Student: The target is dUTP diphosphatase from Bifidobacterium: MTLETLEIQPLTPNATVTRAHDSDAGLDLHCIEDFHIDGLGRIMVGTGIAINLPEGYMARVCPRSGLARNYGIDILGGIIDAGYRGEIKVILHNTSTSRVNFRCGDRIAQLVITPVETPRIRKVVNFTDTTERGGNGFGSTGR

The starting design is a 76-residue minibinder: SREEAIARLRAAARRLTPPEVRVRVYFEGGFYVIKARRGNVSLIVYVPDPEVTLEAFRRELRDNPDRGEEERKLLR

The predicted pose of the binder on its target:
């Protein structure tokens, strides 16, 4: 199954989505208001958009390396399951001791859509087949 | 009108970009879209409100399109 189109619903007139290339998997997520994160604090901020994920897909809110490198900003959580129709929100964590300020429209994360499997779980005592990889193995040296 | 908004956005985006940047402006799926490309570097902005679209485009240009491409490479 191939996802050809992602439906995106803007929830506010200032909802902004950007992308570097037509073929890029990631969509830039932008905040819709000014905010700050105190040192060692965290905040959940809105993006002003919602998406329509079909069954068999999930979305992941991913950090931007520039925010991590320059300001120590990390992302908590970030799995969006199929069927969630609410505003995409981003949880930002400031790992530094300095306050970090953001302005409306700043890029705060990126969104990546990926296929996902949701198999039933079956407990087994032993695996019934072997693989070339084994536990950590190379063939003759599988220790 | 939508056509008038597109024409204004295109003209404004043209003024904000050097001649070697290819600019396209259109409306699709509830968004005004500005697509700018210079060689390997591009920027696509989607915003429902045409006035906000221009502001968003100007803001993204200030963040340097080459830096945007560099940042994406760092995330992959």
């Amino acid at each position: 199954m191939t996802l050809e189109t992602l439906e995106i619903q803007p929830l506010t007139p200032n909802a902004t989505v950007t992308r570097a290339h037509d073929s890029d998997a990631g969509l830039d997520l932008h905040c819709i208001e000014d905010f700050h994160i105190d040192g060692l604090g965290r905040i959940m901020v809105g993006t002003g958009i919602a998406i329509n994920l079909p069954e068999g897909y999930m979305a992941r809110v991913c950090p931007r390396s520039g925010l991590a490198r320059n300001y120590g900003i990390d992302i908590l959580g970030g799995i969006i399951d199929a069927g969630y129709r609410g505003e995409i929100k981003v949880i930002l964590h400031n790992t530094s001791t300095s306050r970090v300020n953001f302005r409306c429209g700043d890029r705060i994360a990126q969104l990546v859509i990926t296929p996902v499997e949701t198999p039933r779980i079956r407990k087994v005592v032993n695996f019934t087949d072997t693989t070339e990889r084994g536990g950590n193995g190379f063939g003759s040296t599988g220790r | 009108s939508r056509e008038e908004a597109i024409a204004r956005l295109r003209a404004a985006a043209r003024r904000l970009t050097p001649p070697e940047v290819r600019v396209r402006v259109y409306f699709e799926g509830g968004f005004y879209v500005i697509k700018a490309r210079r060689g390997n570097v591009s920027l696509i902005v989607y915003v429902p409100d045409p006035e906000v679209t221009l502001e968003a485009f100007r803001r993204e240009l200030r963040d340097n399109p080459d830096r945007g491409e560099e940042e994406r490479k760092l995330l992959r």

How does it sit on the target?

Tutor: Every structure and every verdict on binding here comes from prediction, not measurement. The binder's third strand pairs with a target strand, with backbone hydrogen bonds from Ile44 to target Arg19 and from Tyr46 to target Val17. Binder Val45 and Val47 rest on target Thr18 and Thr16, while binder Phe31 and Pro48 cover the patch around target Pro10. From the binder's second helix, Arg59 reaches the backbone of target Gly105, and Glu60 forms a salt bridge with target Arg107.

Student: Taking that as the template, our best design so far, what happens with Ile44 to Glu and Glu60 to Leu?

Tutor: The pair is predicted to be strongly advantageous. Glu44 keeps the backbone bond to target Arg19 and adds a salt bridge that isoleucine cannot make. Leu60 still touches target Thr18 but gives up the bridge to target Arg107. The new charge pair may explain the gain, though neither swap is seen alone. Both enter the template.

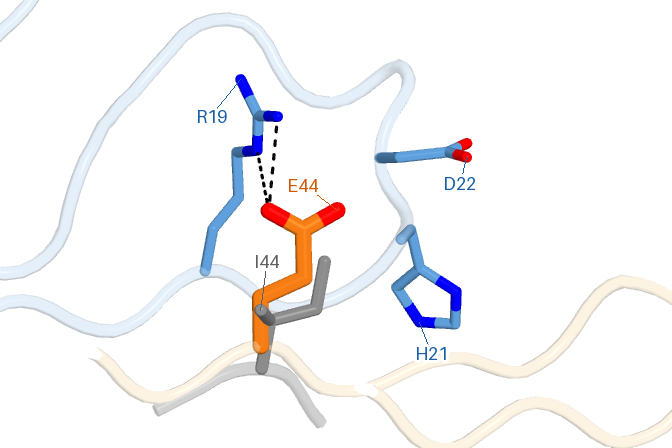
Ile44 to Glu, with the old side chain gray, the new one orange, and target Arg19, His21 and Asp22 blue. Only one of the repeated predictions is pictured each time, with dashes for its possible hydrogen bonds; the text follows the consensus of the predictions, so the two can differ.

Student: What about Tyr46 to Phe with Asp49 to Phe?

Tutor: That is predicted to be severely damaging. In the template, Tyr46 and Asp49 make backbone bonds to target Val17 and Pro13; the variant has no reliable placement. It removes a hydroxyl and puts a bulky ring at a polar loop position, and either could be responsible.

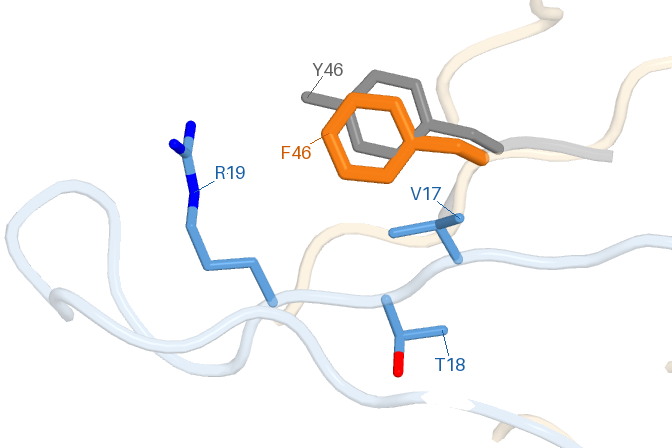
Tyr46 to Phe beside target Val17, Thr18 and Arg19.

Student: And Leu60 to Glu with Glu71 to Leu?

Tutor: This variant is predicted to be advantageous. Glu60 regains its bridge to target Arg107, despite lying near the negative target Asp28. On the third helix, Leu71 settles against target Ala20, which glutamate only grazed, plausibly a better nonpolar match. Binder Asp66 also gains a bridge to target Arg107. The template now carries Glu44, Glu60 and Leu71.

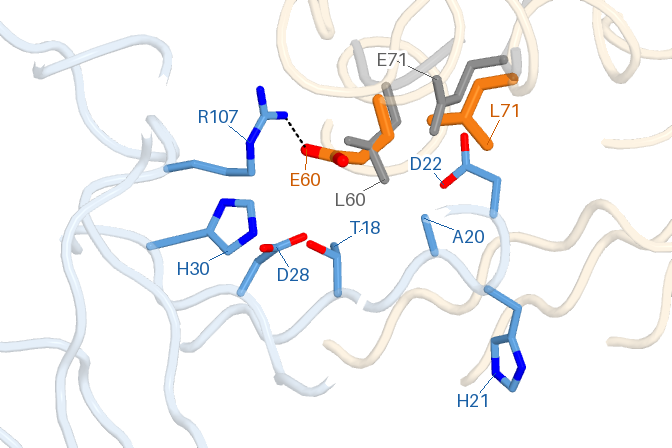
Leu60 to Glu and Glu71 to Leu, with target Thr18, Ala20, Asp28 and Arg107.

Student: How do Val47 to Leu and Pro48 to Ser fare?

Tutor: They are predicted to be very damaging. Val47 lies against target Asn14 and Thr16, and Pro48 against target Pro10, Pro13 and Ala15. After the swaps, the binder's position is uncertain. Leucine may fit poorly, or serine may lack the rigidity and nonpolar surface of proline.

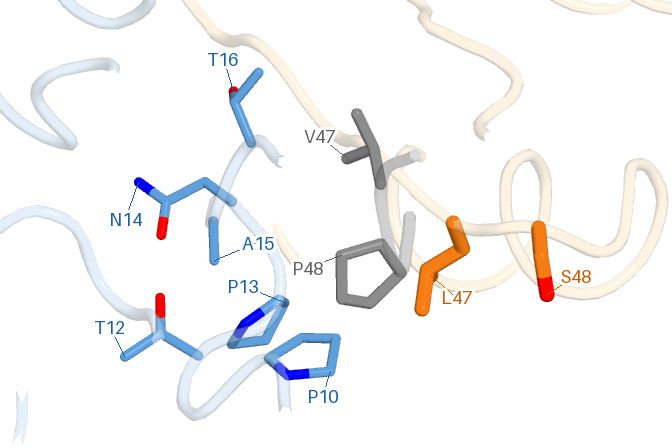
Val47 to Leu and Pro48 to Ser near target Pro10, Pro13, Asn14 and Thr16.

Student: Suppose we take Ser42 to Asn and Glu44 to Thr?

Tutor: The predicted effect is strongly damaging. Asn42 still touches target His21 but loses the backbone pairing with it, bonding to the backbone of target Asp22 instead. Thr44 keeps its backbone bond to target Arg19. Shorter strand pairing or the missing negative charge could account for the drop.

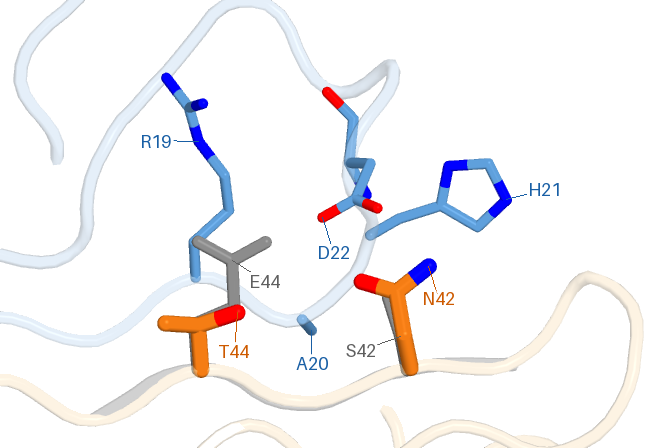
Ser42 to Asn and Glu44 to Thr along target Arg19 through Asp22.

Student: What of Glu44 to Gln with Asp66 to Asn?

Tutor: Turning both acids into amides is predicted to be damaging. Gln44 retains the backbone bond to target Arg19 and adds a hydrogen bond to target Asp22. Asn66 loses the salt bridges to target Arg64 and Arg107 and a bond to target Gly66. Acids may suit this arginine-rich surface, although Glu44 shows no salt bridge in the current template.

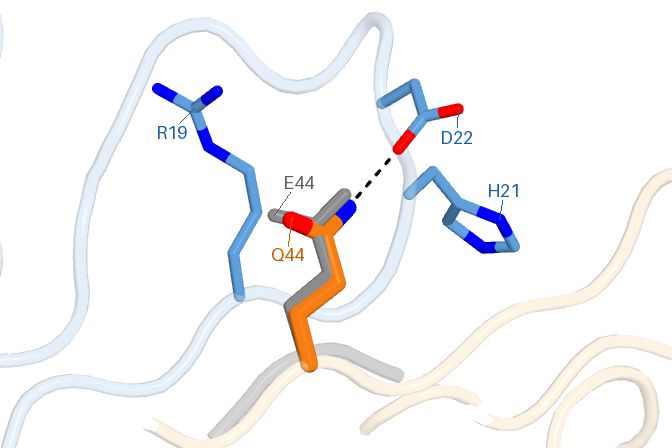
Glu44 to Gln beside target Arg19, His21 and Asp22.

Student: How about Tyr46 to Trp and Val47 to Phe?

Tutor: These are predicted to be severely damaging. The template fits Tyr46 against target Ile8 and Val17, and Val47 against target Asn14 and Thr16. No dependable complex emerges with the larger rings, perhaps because they crowd the paired strands.

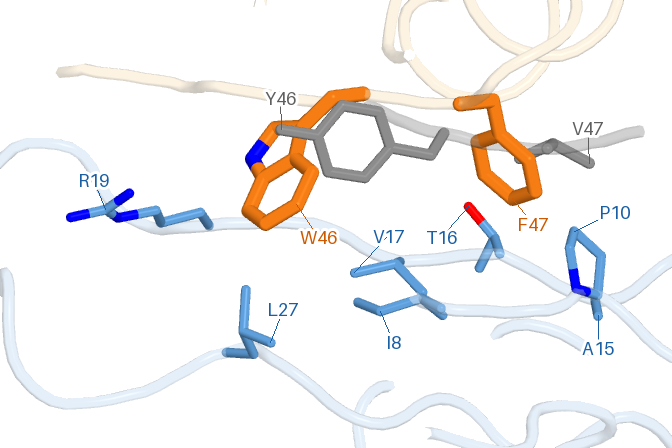
Tyr46 to Trp and Val47 to Phe near target Ile8, Thr16 and Val17.

Student: And Arg59 to Lys with Glu60 to Asp?

Tutor: Though both charges are kept, the variant is predicted to be highly damaging. Lys59 trades the hydrogen bond to target Gly105 for a bridge to target Asp106. Asp60 still pairs with target Arg107 but no longer rests on target Thr18, and binder Asp66 and Arg67 each lose a bridge. Reach and shape seem to matter beyond charge.

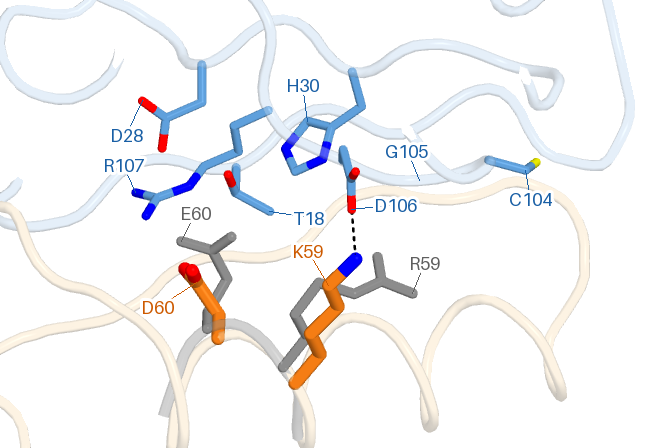
Arg59 to Lys and Glu60 to Asp, with target Thr18, Gly105, Asp106 and Arg107.

Student: What do Glu44 to Asp and Glu70 to Asp do?

Tutor: They are predicted to be tolerated, with no real change, so the template stands. Asp44 keeps the backbone bond and forms a salt bridge with target Arg19, though the nearby target Asp22 may offset that. Binder Asp70 touches target His21, where glutamate only skimmed target Asp22. Either acid appears to serve at position 44.

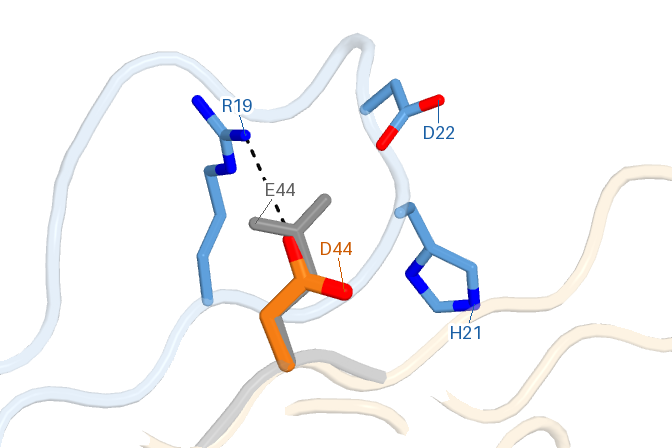
Glu44 to Asp beside target Arg19, His21 and Asp22.

Student: What about Ser42 to Ala plus Ala56 to Gly?

Tutor: That combination is predicted to be very damaging. Ala42 loses the backbone bond to target His21 and hardly meets it. Binder Ala56 only brushed target Thr16, and glycine makes no lasting contact, but its flexibility could loosen the second helix. The two effects cannot be separated.

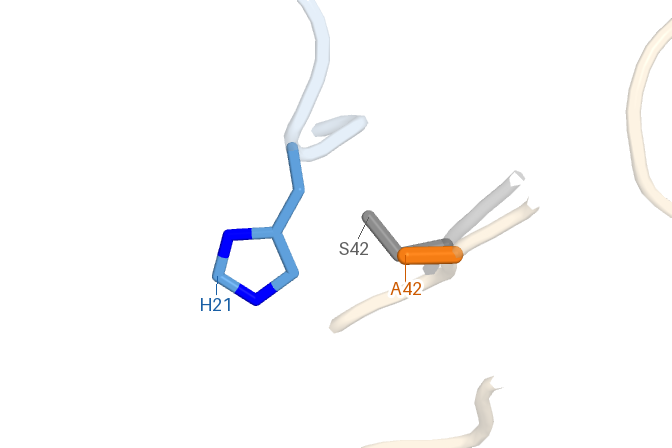
Ser42 to Ala next to target His21.

Student: And Pro48 to Met with Asn64 to Trp?

Tutor: A severely damaging result is predicted. The swaps remove the proline ring from the patch at target Pro10 and Pro13, and the amide that bonds to target Arg107. The variant cannot be placed with confidence, so a poor fit of these larger loop residues is only an inference.

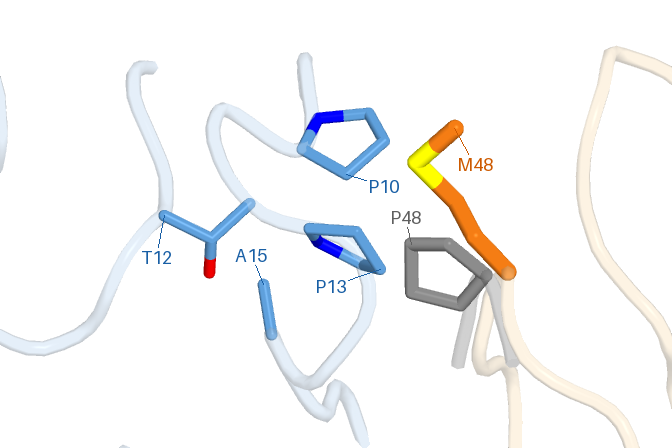
Pro48 to Met among target Pro10, Thr12, Pro13 and Ala15.

Student: How does Asn64 to Arg with Asp66 to Pro compare?

Tutor: It is predicted to be tolerated, about level with the template, which stays. Both binder positions lose their polar links to target Arg107 and scarcely reach the target. However, binder Asp63 now bridges to that arginine and binder Arg67 leans on it, so neighbours may compensate.

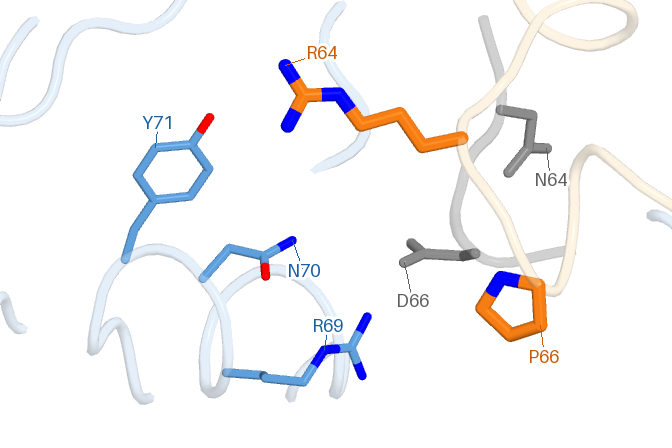
Asn64 to Arg and Asp66 to Pro near target Arg69, Asn70 and Tyr71, with the old binder laid onto the new pose.

Student: What follows from Glu60 to Tyr and Asn64 to Trp?

Tutor: Together they are predicted to be strongly damaging. Tyr60 contacts target His30 and bonds to the backbone of target Gly105 and Arg107, but cannot form glutamate's salt bridge. Trp64 loses the hydrogen bond to target Arg107 and finds no stable partner. The new contacts apparently fail to replace the old.

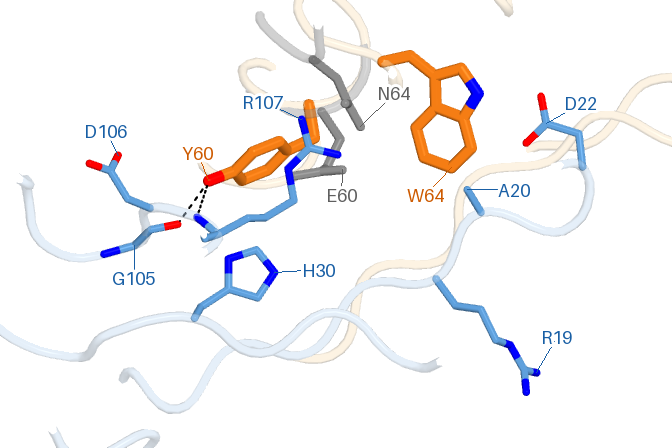
Glu60 to Tyr and Asn64 to Trp, with target His30, Gly105 and Arg107.

Student: And Glu60 to Arg with Glu70 to Arg?

Tutor: Reversing both charges is predicted to be tolerated, essentially neutral, and the template is unchanged. Arg60 bridges to target Asp28 while lying near the like-charged target Arg107, the mirror of glutamate's situation. Binder Asp63 takes up a bridge to target Arg107, and Arg70 rests on target His21. This mixed patch seems able to accept a long side chain of either charge.

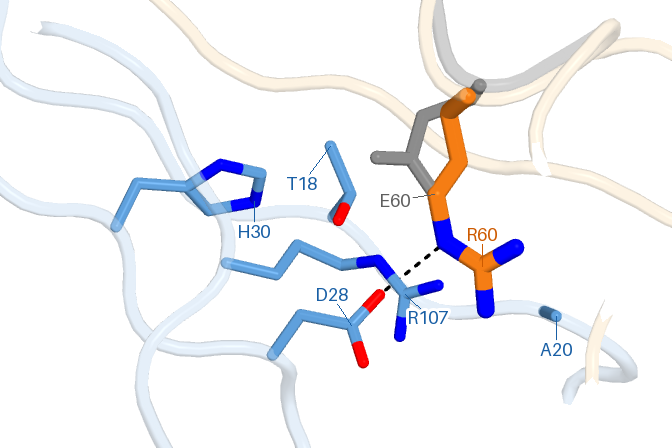
Glu60 to Arg among target Thr18, Asp28, His30 and Arg107.

Student: What about Tyr46 to Phe with Glu60 to Asp?

Tutor: This pair is predicted to be highly damaging. Phe46 keeps tyrosine's contacts with target Ile8 and Val17, so those explain nothing. Asp60 again holds its salt bridge but loses the packing against target Thr18 and Arg107. That casts suspicion on the shorter acid, without clearing the missing hydroxyl.

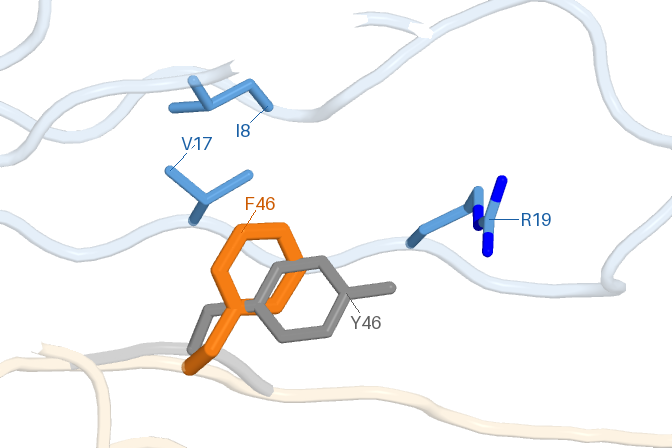
Tyr46 to Phe beside target Ile8, Val17 and Arg19.

Student: How do Tyr46 to Asp and Glu60 to Met turn out?

Tutor: They are predicted to be severely damaging, leaving no trustworthy arrangement to inspect. Aspartate would put a charge where the ring covered nonpolar target Ile8 and Val17, and methionine cannot form a salt bridge with target Arg107. Either might undo the fit.

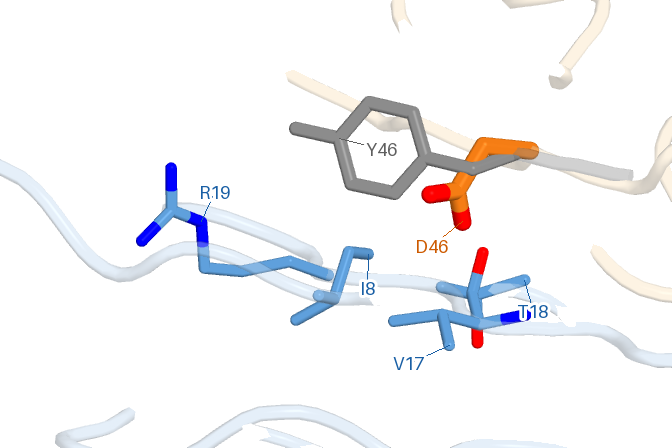
Tyr46 to Asp near target Ile8 and Val17, with the variant laid onto the template's pose.

Student: And Glu44 to Met with Val45 to Thr?

Tutor: The prediction is strongly damaging here too. Glu44 and Val45 normally lie along target Arg19 and Thr18, but where this variant sits is unclear. Methionine removes the charge, while threonine keeps valine's branched shape and adds a hydroxyl that may be costly to bury.

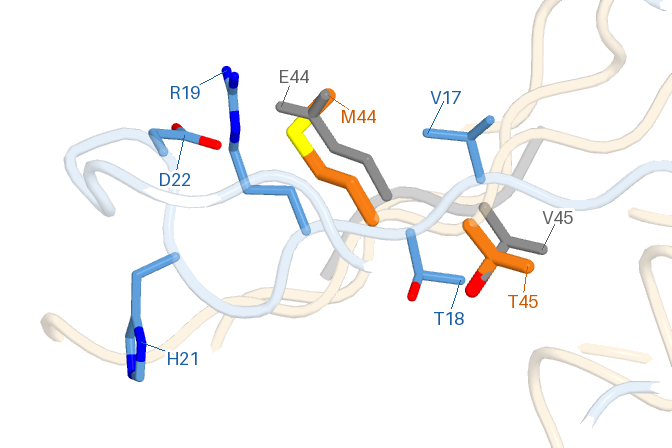
Glu44 to Met and Val45 to Thr, with target Thr18, Arg19 and Asp22.

Student: What happens with Val45 to Leu and Tyr46 to Asp?

Tutor: That variant is predicted to be very damaging. Its contacts with target Thr18, Ile8 and Val17 cannot be judged, since it docks in no convincing way. Leucine favors strands less than valine, and aspartate removes the aromatic surface, so both could disturb the pairing.

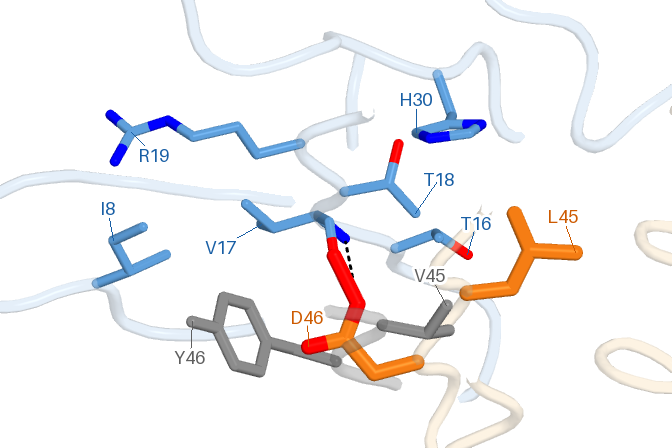
Val45 to Leu and Tyr46 to Asp near target Ile8, Val17 and Thr18.

Student: And Gly29 to Leu with Val47 to Trp?

Tutor: These swaps are predicted to be severely damaging. Gly29 sits in a loop just within reach of target Pro10, and Val47 against target Asn14 and Thr16; the variant has no settled position. Leucine may strain the loop, or tryptophan may be too large for valine's place.

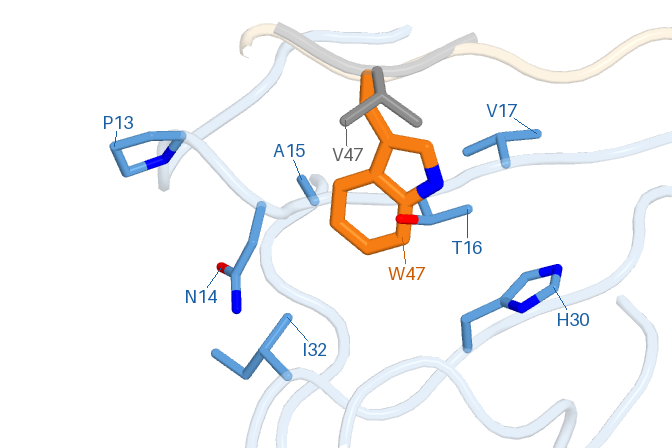
Val47 to Trp near target Asn14, Thr16 and His30, with the variant laid onto the template's pose.

Student: Which design comes out best overall?

Tutor: The template that differs from the start by Ile44 to Glu and Glu71 to Leu, with Glu60 restored. Its modelled interface is confident, and it is predicted to bind far better than the start.

Its sequence is: SREEAIARLRAAARRLTPPEVRVRVYFEGGFYVIKARRGNVSLEVYVPDPEVTLEAFRRELRDNPDRGEELRKLLR

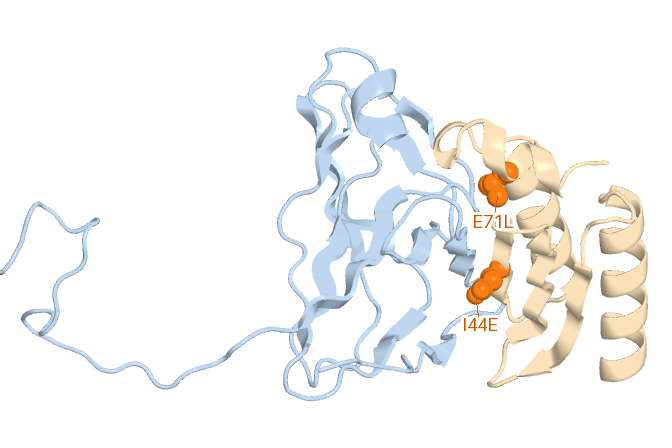
The whole final complex, with the target pale blue, the binder pale orange, and the changed side chains, Glu44 and Leu71, as orange spheres.

Student: So what does this target want from a binder?

Tutor: The predictions favor an intact strand and adjoining loop, from binder Ser42 to Asp49, paired with the target's backbone between Pro13 and His21. They favor serine at 42, an acid at 44 near target Arg19, compact valines at 45 and 47, tyrosine at 46 over target Ile8 and Val17, and proline at 48 against the target's prolines.

Beyond the strand, they favor Arg59 reaching target Gly105, a long charged side chain at 60 between target Asp28 and Arg107, and leucine at 71 on target Ala20. Binder positions 64, 66 and 70 allow some variety.

They argue against enlarging the strand's valines, replacing Tyr46 or Pro48, shortening Glu60 to aspartate, or putting tryptophan at 64. Because every variant pairs two swaps, each preference for a single position remains an inference.